Mutating a minibinder against a Hymenobacter VOC family protein

The target is a VOC family protein from Hymenobacter.

Target sequence: MATMSSESATSTLTLYVPPDTWPSVVEYYSVALGQEPNPAGPPEAVLLLPDGGELHIIATNDSQQLTPRAEPLFLNLTDVDLVENAYRIAIRLGATPKIPLQTIDVFPVLATETSQTGHVHLTLASVTFTSKTALGTDTTLGVLHNPNW

Starting minibinder: SKVVEQIKGDAYLQKNKKGKIFALLMEEDGKVKAYLFTSTEELENGVNKATDVNGRKVHLDIKATYDKDTKNYYVDELTITVLD

This is the structural model for those sequences.
């Protein structure tokens, strides 16, 4: 019997989107990740995540695959400039802001008292892409830069 | 000086490569507060057993003491409910 155990395995993230929003979502992540997808053509685009995993963006009309997301899917980026660029391009592509671009403090929460402190800033933004053809199927996406990633 | 605070609300979790969990607490008006759980055995046990937590929505209910000198929260009570 085979036992699967891997602590360093990279993940595959799959995002299903309506065909009319697919080009915009692909461009958003191409800018966010600083790369061209491969493959790049419909119905599927694949991009490499910073952890070495894959992001698969798939255009579909299947309503079961297009389960609505009310909350953002966050992607951690390696550079704050990528967060700013991704937000800017999303707005140009017609997305609406959900979380305006902001830089905030990260507050440590400790179970015991220690002298460890981390004064770290987190930059994030989130947008919603709305389909004109698949009503009620919004795609809410987010990007952040966490220097303690 | 120390002040008792309540960290309560719905949050998104993100787990880093070192296994530490960030919580993005969503507030009104598009504001977000971020918390890093640096010693979080109860949180990790409750959430890690459920699945990969990246993007997972939870409800946090944390009673904590905030130390203004260190800018750290120290947990007094912690409850986490996974939201599907």

All structures and binding outcomes here are computed predictions, with no experimental affinity data behind them.

Per the model, p.Met26Arg + p.Thr38Leu probably impairs recognition severely. In the parent, the best design so far and here the starting one, Met26 packs against target Ile99, while Thr38 pairs its backbone with target Val109 and touches target Leu110. The mutant has no reliable pose. A charge beside a hydrophobic residue, or the loss of a strand-favoring threonine, could be responsible.

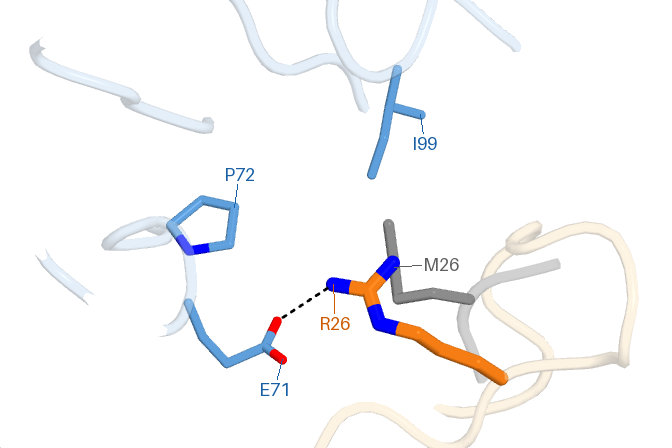
p.Met26Arg near target Glu71, Pro72 and Ile99, with the old side chain gray, the new one orange and target residues blue. These views use one predicted model apiece and draw its polar contacts as dashes; the text goes by what most predictions agree on, which may be fewer bonds.

Predicted binding by the p.Lys2His + p.Ala34Glu mutant trails the parent's by far. Binder Lys2 forms a salt bridge with target Glu113, and binder Ala34 fits against target Ile104 and Val106. The model cannot place the mutant with confidence. Histidine is usually uncharged, and glutamate may be too large and polar for the alanine's site.

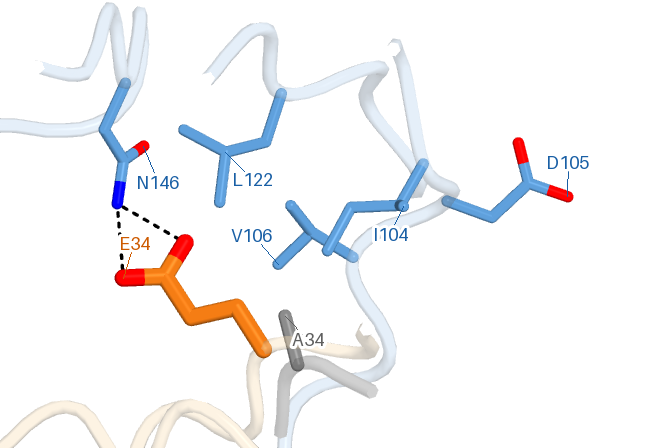
p.Ala34Glu among target Ile104, Val106 and Leu122.

The model estimates that p.Val32Leu + p.Ala34Lys greatly diminishes binding. The parent's Val32 rests on target Ile99 and Ile104, close to its Ala34, but no dependable complex emerges for the mutant. Either charge at binder position 34 accompanies a large loss, suggesting a need for something small and nonpolar, though neither is tested alone.

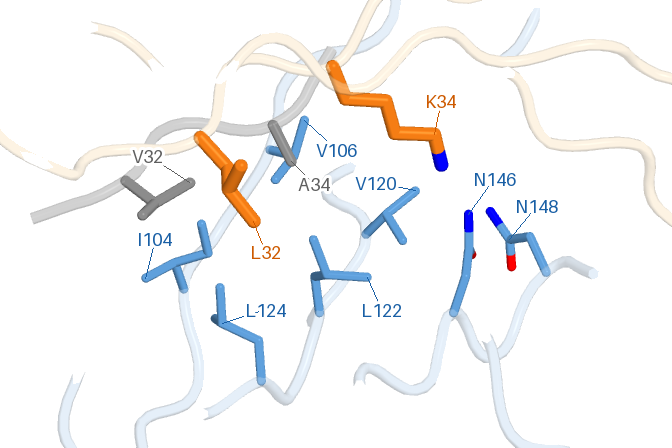
p.Val32Leu + p.Ala34Lys near target Ile104, Val106 and Leu124.

In the prediction, p.Asn16Met + p.Asn72Ile appears neutral, so the parent stays. Binder Met16 meets target Trp149 as the asparagine does. Binder Ile72 keeps the packing on target Pro108 and Leu110 but cannot make the asparagine's hydrogen bond to the target Gln116 backbone. Added hydrophobic surface may offset that loss.

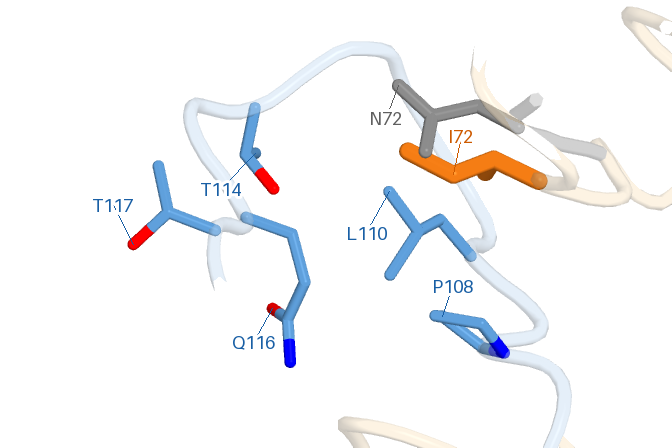
p.Asn72Ile beside target Pro108, Leu110 and Gln116.

The predicted effect of p.Phe37His + p.Tyr73Phe on binding is a reduction. The parent's Phe37 and Tyr73 both lie against target Val109, and Tyr73 also touches target Phe107 and pairs its backbone with target Pro108 and Leu110. In a shifted pose, binder His37 hydrogen-bonds to target Leu110 and Gln116, while Phe73 merely packs against target Pro108 and Leu110. The new bonds apparently do not repay the lost pairing and cover over the valine.

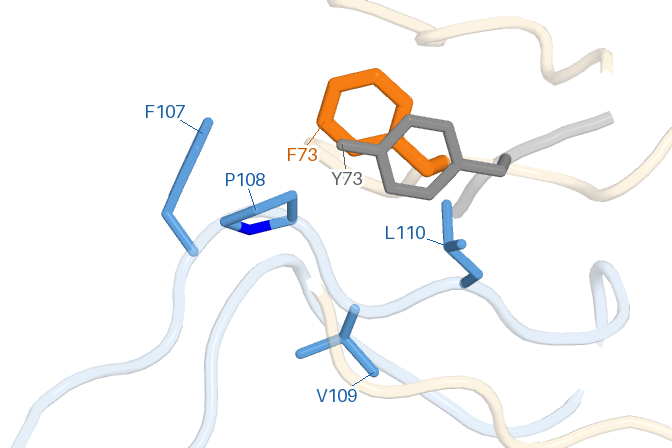
p.Tyr73Phe by target Phe107 to Leu110, with the parent superimposed on the mutant's pose.

According to the model, p.Gly30Leu + p.Phe37His probably weakens recognition sharply. The parent's Gly30 makes a backbone hydrogen bond to target Gln102, and the mutant yields no trustworthy pose. Leucine may forbid a backbone shape open to glycine, adding to any cost of histidine beside target Val109.

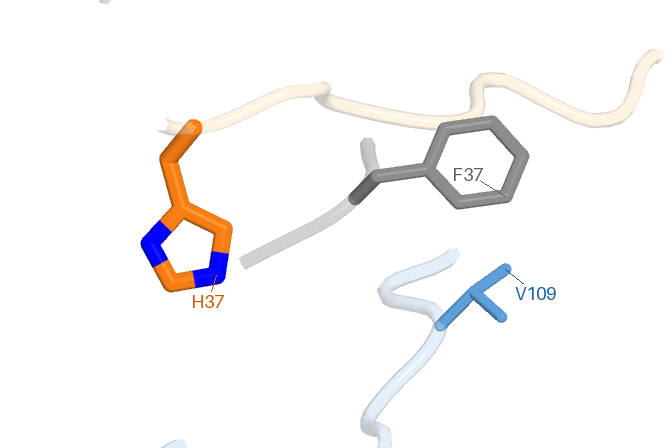
p.Phe37His beside target Val109, with the mutant superimposed on the parent's pose.

Modelled binding by the p.Phe37Tyr + p.Thr40Asn mutant falls far below the parent's. Binder position 40, in a loop, has no stable target contact with either residue. The pose moves, and binder Tyr37 packs against target Trp149 instead of Val109, with which it now pairs through the backbone. The added hydroxyl may suit the original site poorly, although an indirect effect of the loop mutation is possible.

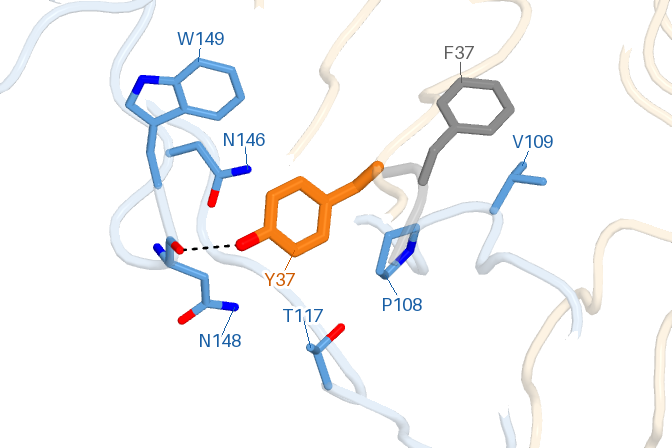
p.Phe37Tyr near target Val109 and Trp149, with the parent superimposed on the mutant's pose.

By the model's estimate, p.Phe37Trp + p.Lys57Arg diminishes binding. Binder Trp37 still touches target Val109, and Arg57 preserves the lysine's salt bridge to target Glu71. Elsewhere, binder Lys2 loses target Glu113 and binder Phe22 loses target Val106. The bulkier ring may disturb the fit, but the local contacts do not explain the drop.

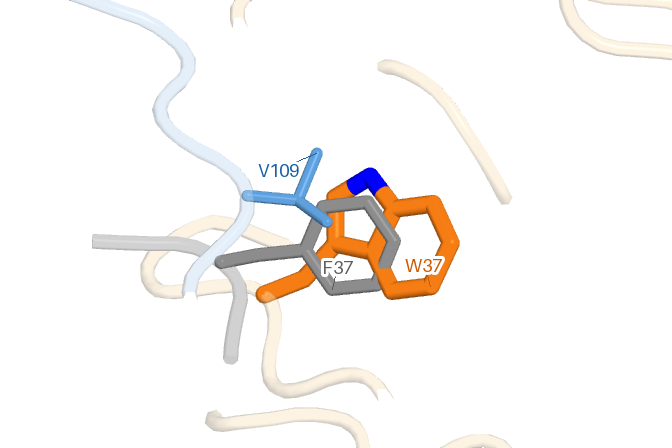
p.Phe37Trp beside target Val109.

Computationally, p.Leu24Gly + p.Thr38Val appears to compromise binding badly, and no convincing pose is found. Glycine removes the side chain that the binder sets against target Phe74, and it tends to destabilize strands. Valine keeps the shape of binder Thr38 but, like the earlier leucine, lacks its hydroxyl. Either change could matter.

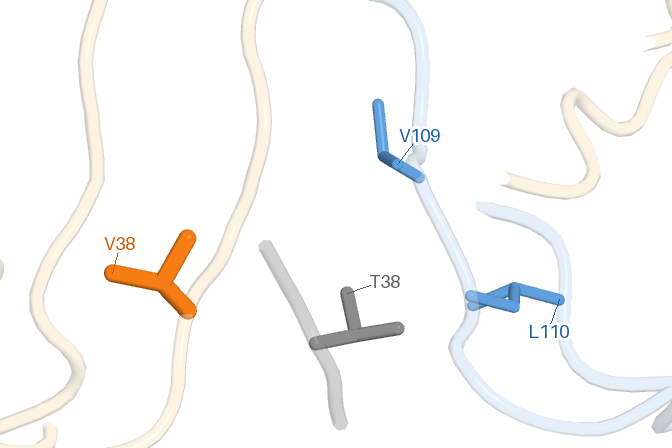
p.Thr38Val by target Val109 and Leu110, with the mutant superimposed on the parent's pose.

The expected effect of p.Lys17His + p.Ser39Ala is neutral, and neither mutation is kept. Binder loop position 17 trades contact with target Asp51 for target Trp149. Binder position 39 only grazes target Ala111 with either side chain. These look like tolerant, peripheral sites.

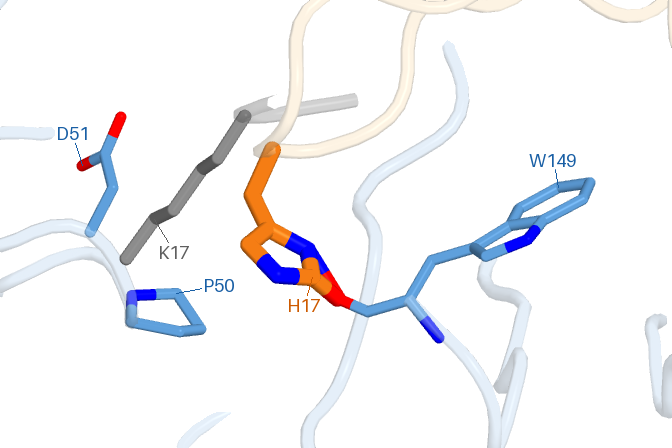
p.Lys17His near target Pro50, Asp51 and Trp149.

Per the model, p.Leu24Arg + p.Val75Ser probably does great harm to recognition. The parent's Leu24 touches target Phe74, and its Val75 pairs with the backbone of target Leu110. The mutant's placement is uncertain. Arginine, like glycine, presumably fails to replace leucine's hydrophobic packing, and serine supports a strand less well than valine.

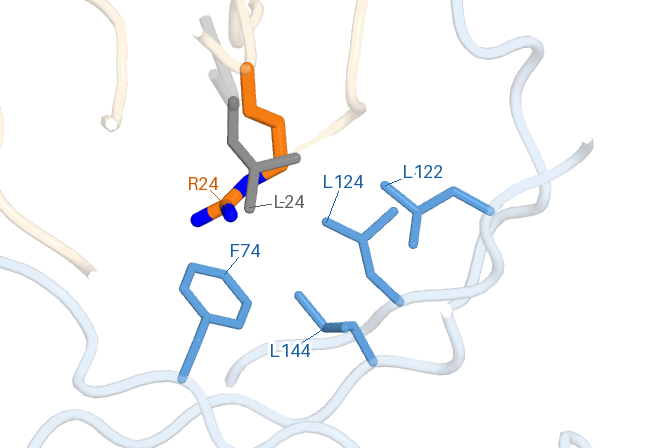
p.Leu24Arg near target Phe74, Leu122, Leu124 and Leu144, with the mutant superimposed on the parent's pose.

Predicted binding by the p.Tyr35Phe + p.Tyr73Trp mutant trails the parent's. Binder Phe35 retains the tyrosine's contacts with target Phe107 and Val109. Binder Trp73 keeps target Phe107 but loses Val109 and the backbone pairing with Pro108 and Leu110. The Phe73 mutant also lacks that pairing, suggesting that tyrosine in particular seats this binder strand well.

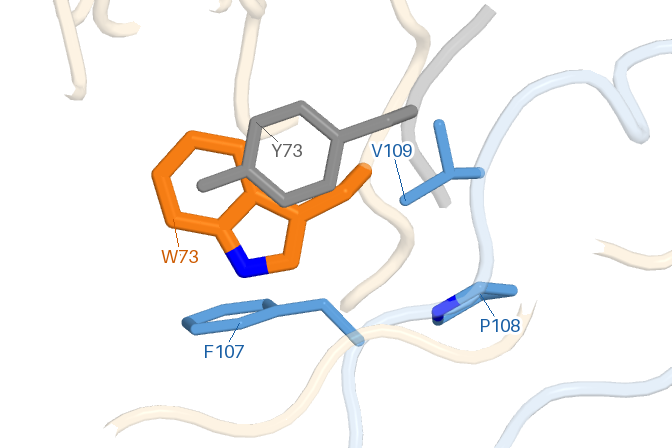
p.Tyr73Trp beside target Phe107, Pro108 and Val109.

The model estimates that p.Phe22Tyr + p.Tyr74Phe boosts binding, and this mutant becomes the parent. Binder Tyr22 keeps target Val106, reaches Trp149 and turns a packing contact with Asn146 into a hydrogen bond. Binder Phe74 gives up a hydrogen bond to the target Thr114 backbone but still lies against Leu110, Thr112 and Glu113. A hydroxyl may be more useful at position 22 than at 74, though the two contributions cannot be separated.

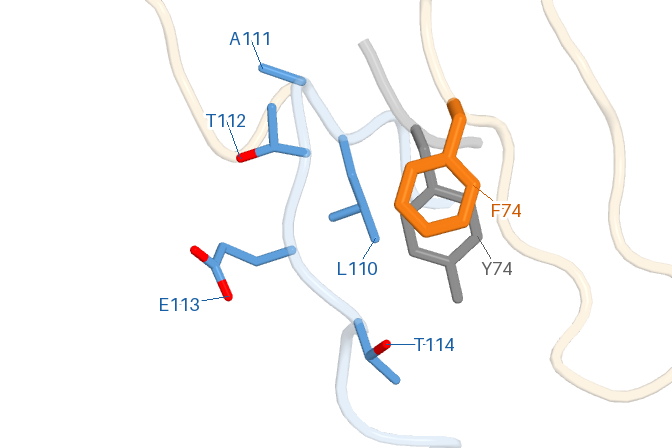
p.Tyr74Phe against target Leu110, Thr112, Glu113 and Thr114.

In the prediction, p.Leu36Met + p.Lys71Gly appears to compromise binding. Binder Met36 preserves the backbone pairing with target Phe107 and Val109. Binder Lys71 packs against target Phe107 and His119, which glycine scarcely reaches, and neighboring Asn72 loses target Pro108. Removing lysine's long carbon chain and loosening the strand is a plausible cause.

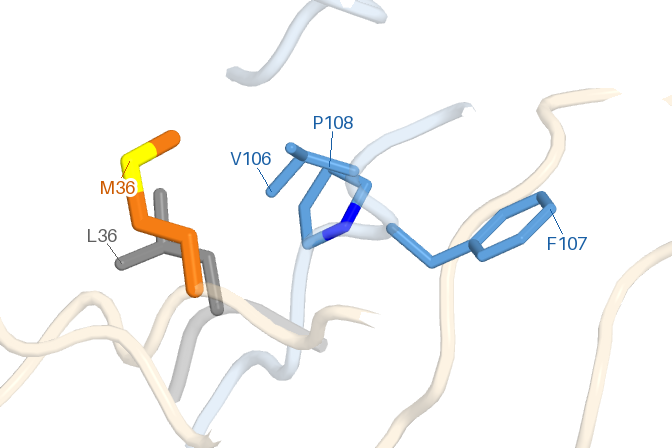
p.Leu36Met near target Val106, Phe107 and Pro108.

The computed effect of p.Gln14Met + p.Ser39Asp is an improvement, making this mutant the new parent. Binder Gln14 touches target Phe74 and Trp149, whereas Met14 keeps only Phe74, a ring that suits its nonpolar chain. Binder Asp39, like serine, just brushes target Ala111. The pose shifts, bringing binder Lys15, Asn16 and Tyr22 to target Asn76, and Tyr22 onto target Leu122 and Leu144. This reseating may explain the gain, which cannot be assigned to either mutation alone.

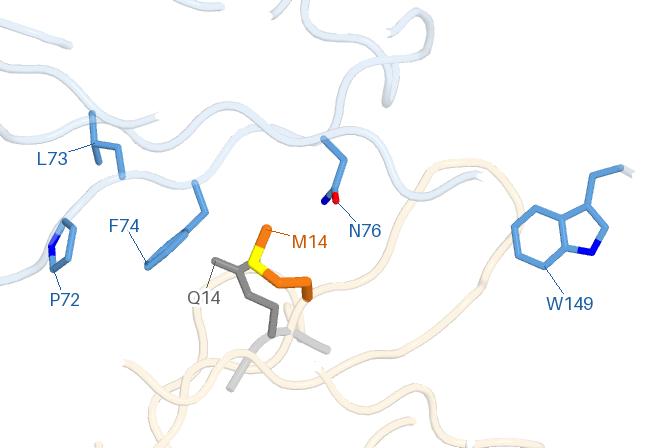
p.Gln14Met near target Phe74, Asn76 and Trp149.

Per the model, p.Tyr22Leu + p.Phe74Tyr probably impairs recognition. As the pose moves, binder Leu22 touches target Trp149 in place of the tyrosine's packing on Leu122 and Leu144 and its hydrogen bond to Asn76. The restored binder Tyr74 keeps target Leu110 but loses Thr112 and Glu113. The result fits a preference for the parent's pair of rings, without showing which matters more.

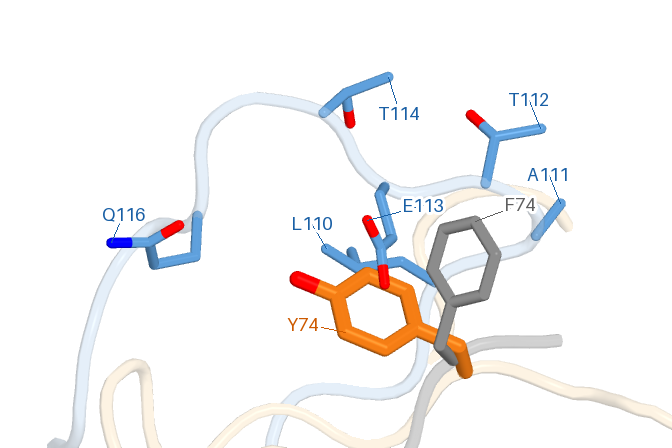
p.Phe74Tyr near target Leu110, Thr112 and Glu113.

Modelled binding by the p.Asn54Asp + p.Asp84Asn mutant resembles that of the parent, which is retained. Binder Asn54 hydrogen-bonds to target Asn76 and the target Phe74 backbone. Aspartate, lacking the amide donor, makes no lasting contact, and neither residue at binder position 84 does. In the shifted pose, binder Asn16 and Tyr22 regain target Trp149, perhaps in compensation.

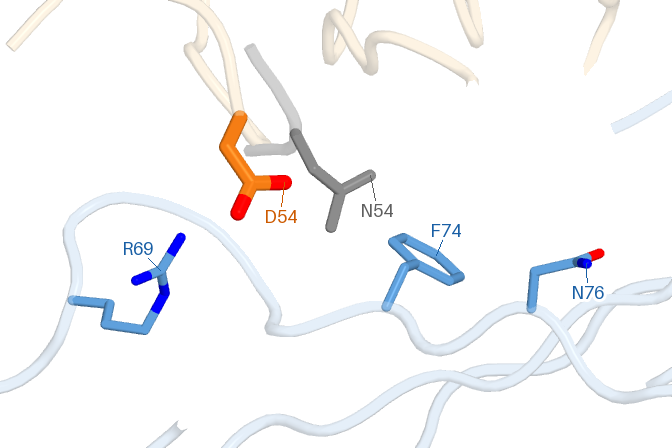
p.Asn54Asp near target Arg69, Phe74 and Asn76.

The model estimates that p.Phe37Gln + p.Phe74Ile drastically diminishes binding, and it settles on no credible pose. The binder loses both the ring over target Val109 and the ring along target Leu110, Thr112 and Glu113. Glutamine is polar, and isoleucine probably cannot cover the same span.

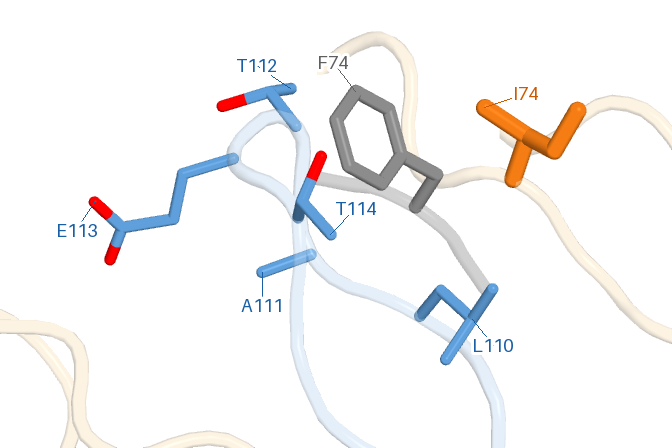
p.Phe74Ile near target Leu110, Thr112 and Glu113, with the surrounding loop.

The best design overall carries p.Gln14Met + p.Phe22Tyr + p.Ser39Asp + p.Tyr74Phe. It is predicted to bind better than the starting design, and its interface is modelled with confidence.

Final sequence: SKVVEQIKGDAYLMKNKKGKIYALLMEEDGKVKAYLFTDTEELENGVNKATDVNGRKVHLDIKATYDKDTKNYFVDELTITVLD

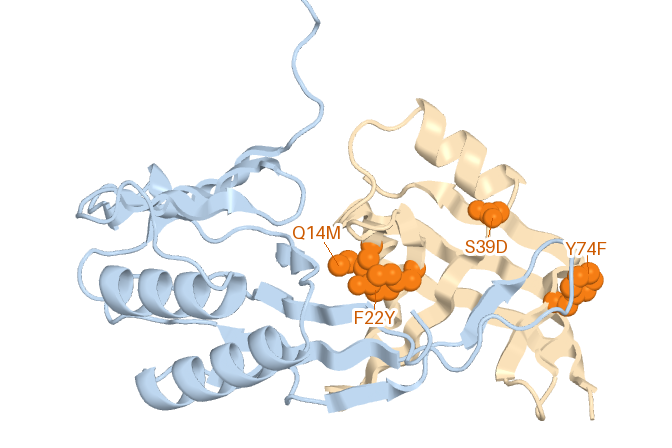
The final complex, with the target pale blue, the binder pale orange and the side chains that differ from the start as orange spheres.

The predictions favor a binder that grips target residues Phe107 to Leu110 through backbone pairing, from binder Ala34, Leu36 and Thr38 on one strand and Tyr73 and Val75 on another. Binder Tyr35, Phe37 and Tyr73 supply aromatic cover for target Phe107 and Val109, with the long Lys71 also on Phe107 and forming a salt bridge to target Asp105. A small nonpolar side chain at binder position 34 suits target Val106, and binder Met26 and Val32 give target Ile99 hydrophobic partners.

Around that core, the predictions favor methionine at binder position 14 against target Phe74, tyrosine at 22 for the target's Leu122, Leu144 and Asn76, and phenylalanine at 74 along target Leu110, Thr112 and Glu113. Binder positions 16, 17, 39, 54, 72 and 84 appear more forgiving.

The predictions disfavor charged residues at binder positions 24, 26 and 34, glycine at 24 or 71, and the tested replacements for Phe37, Thr38 and Tyr73, even aromatic ones. Because every mutant changes two residues together, each of these preferences remains an inference.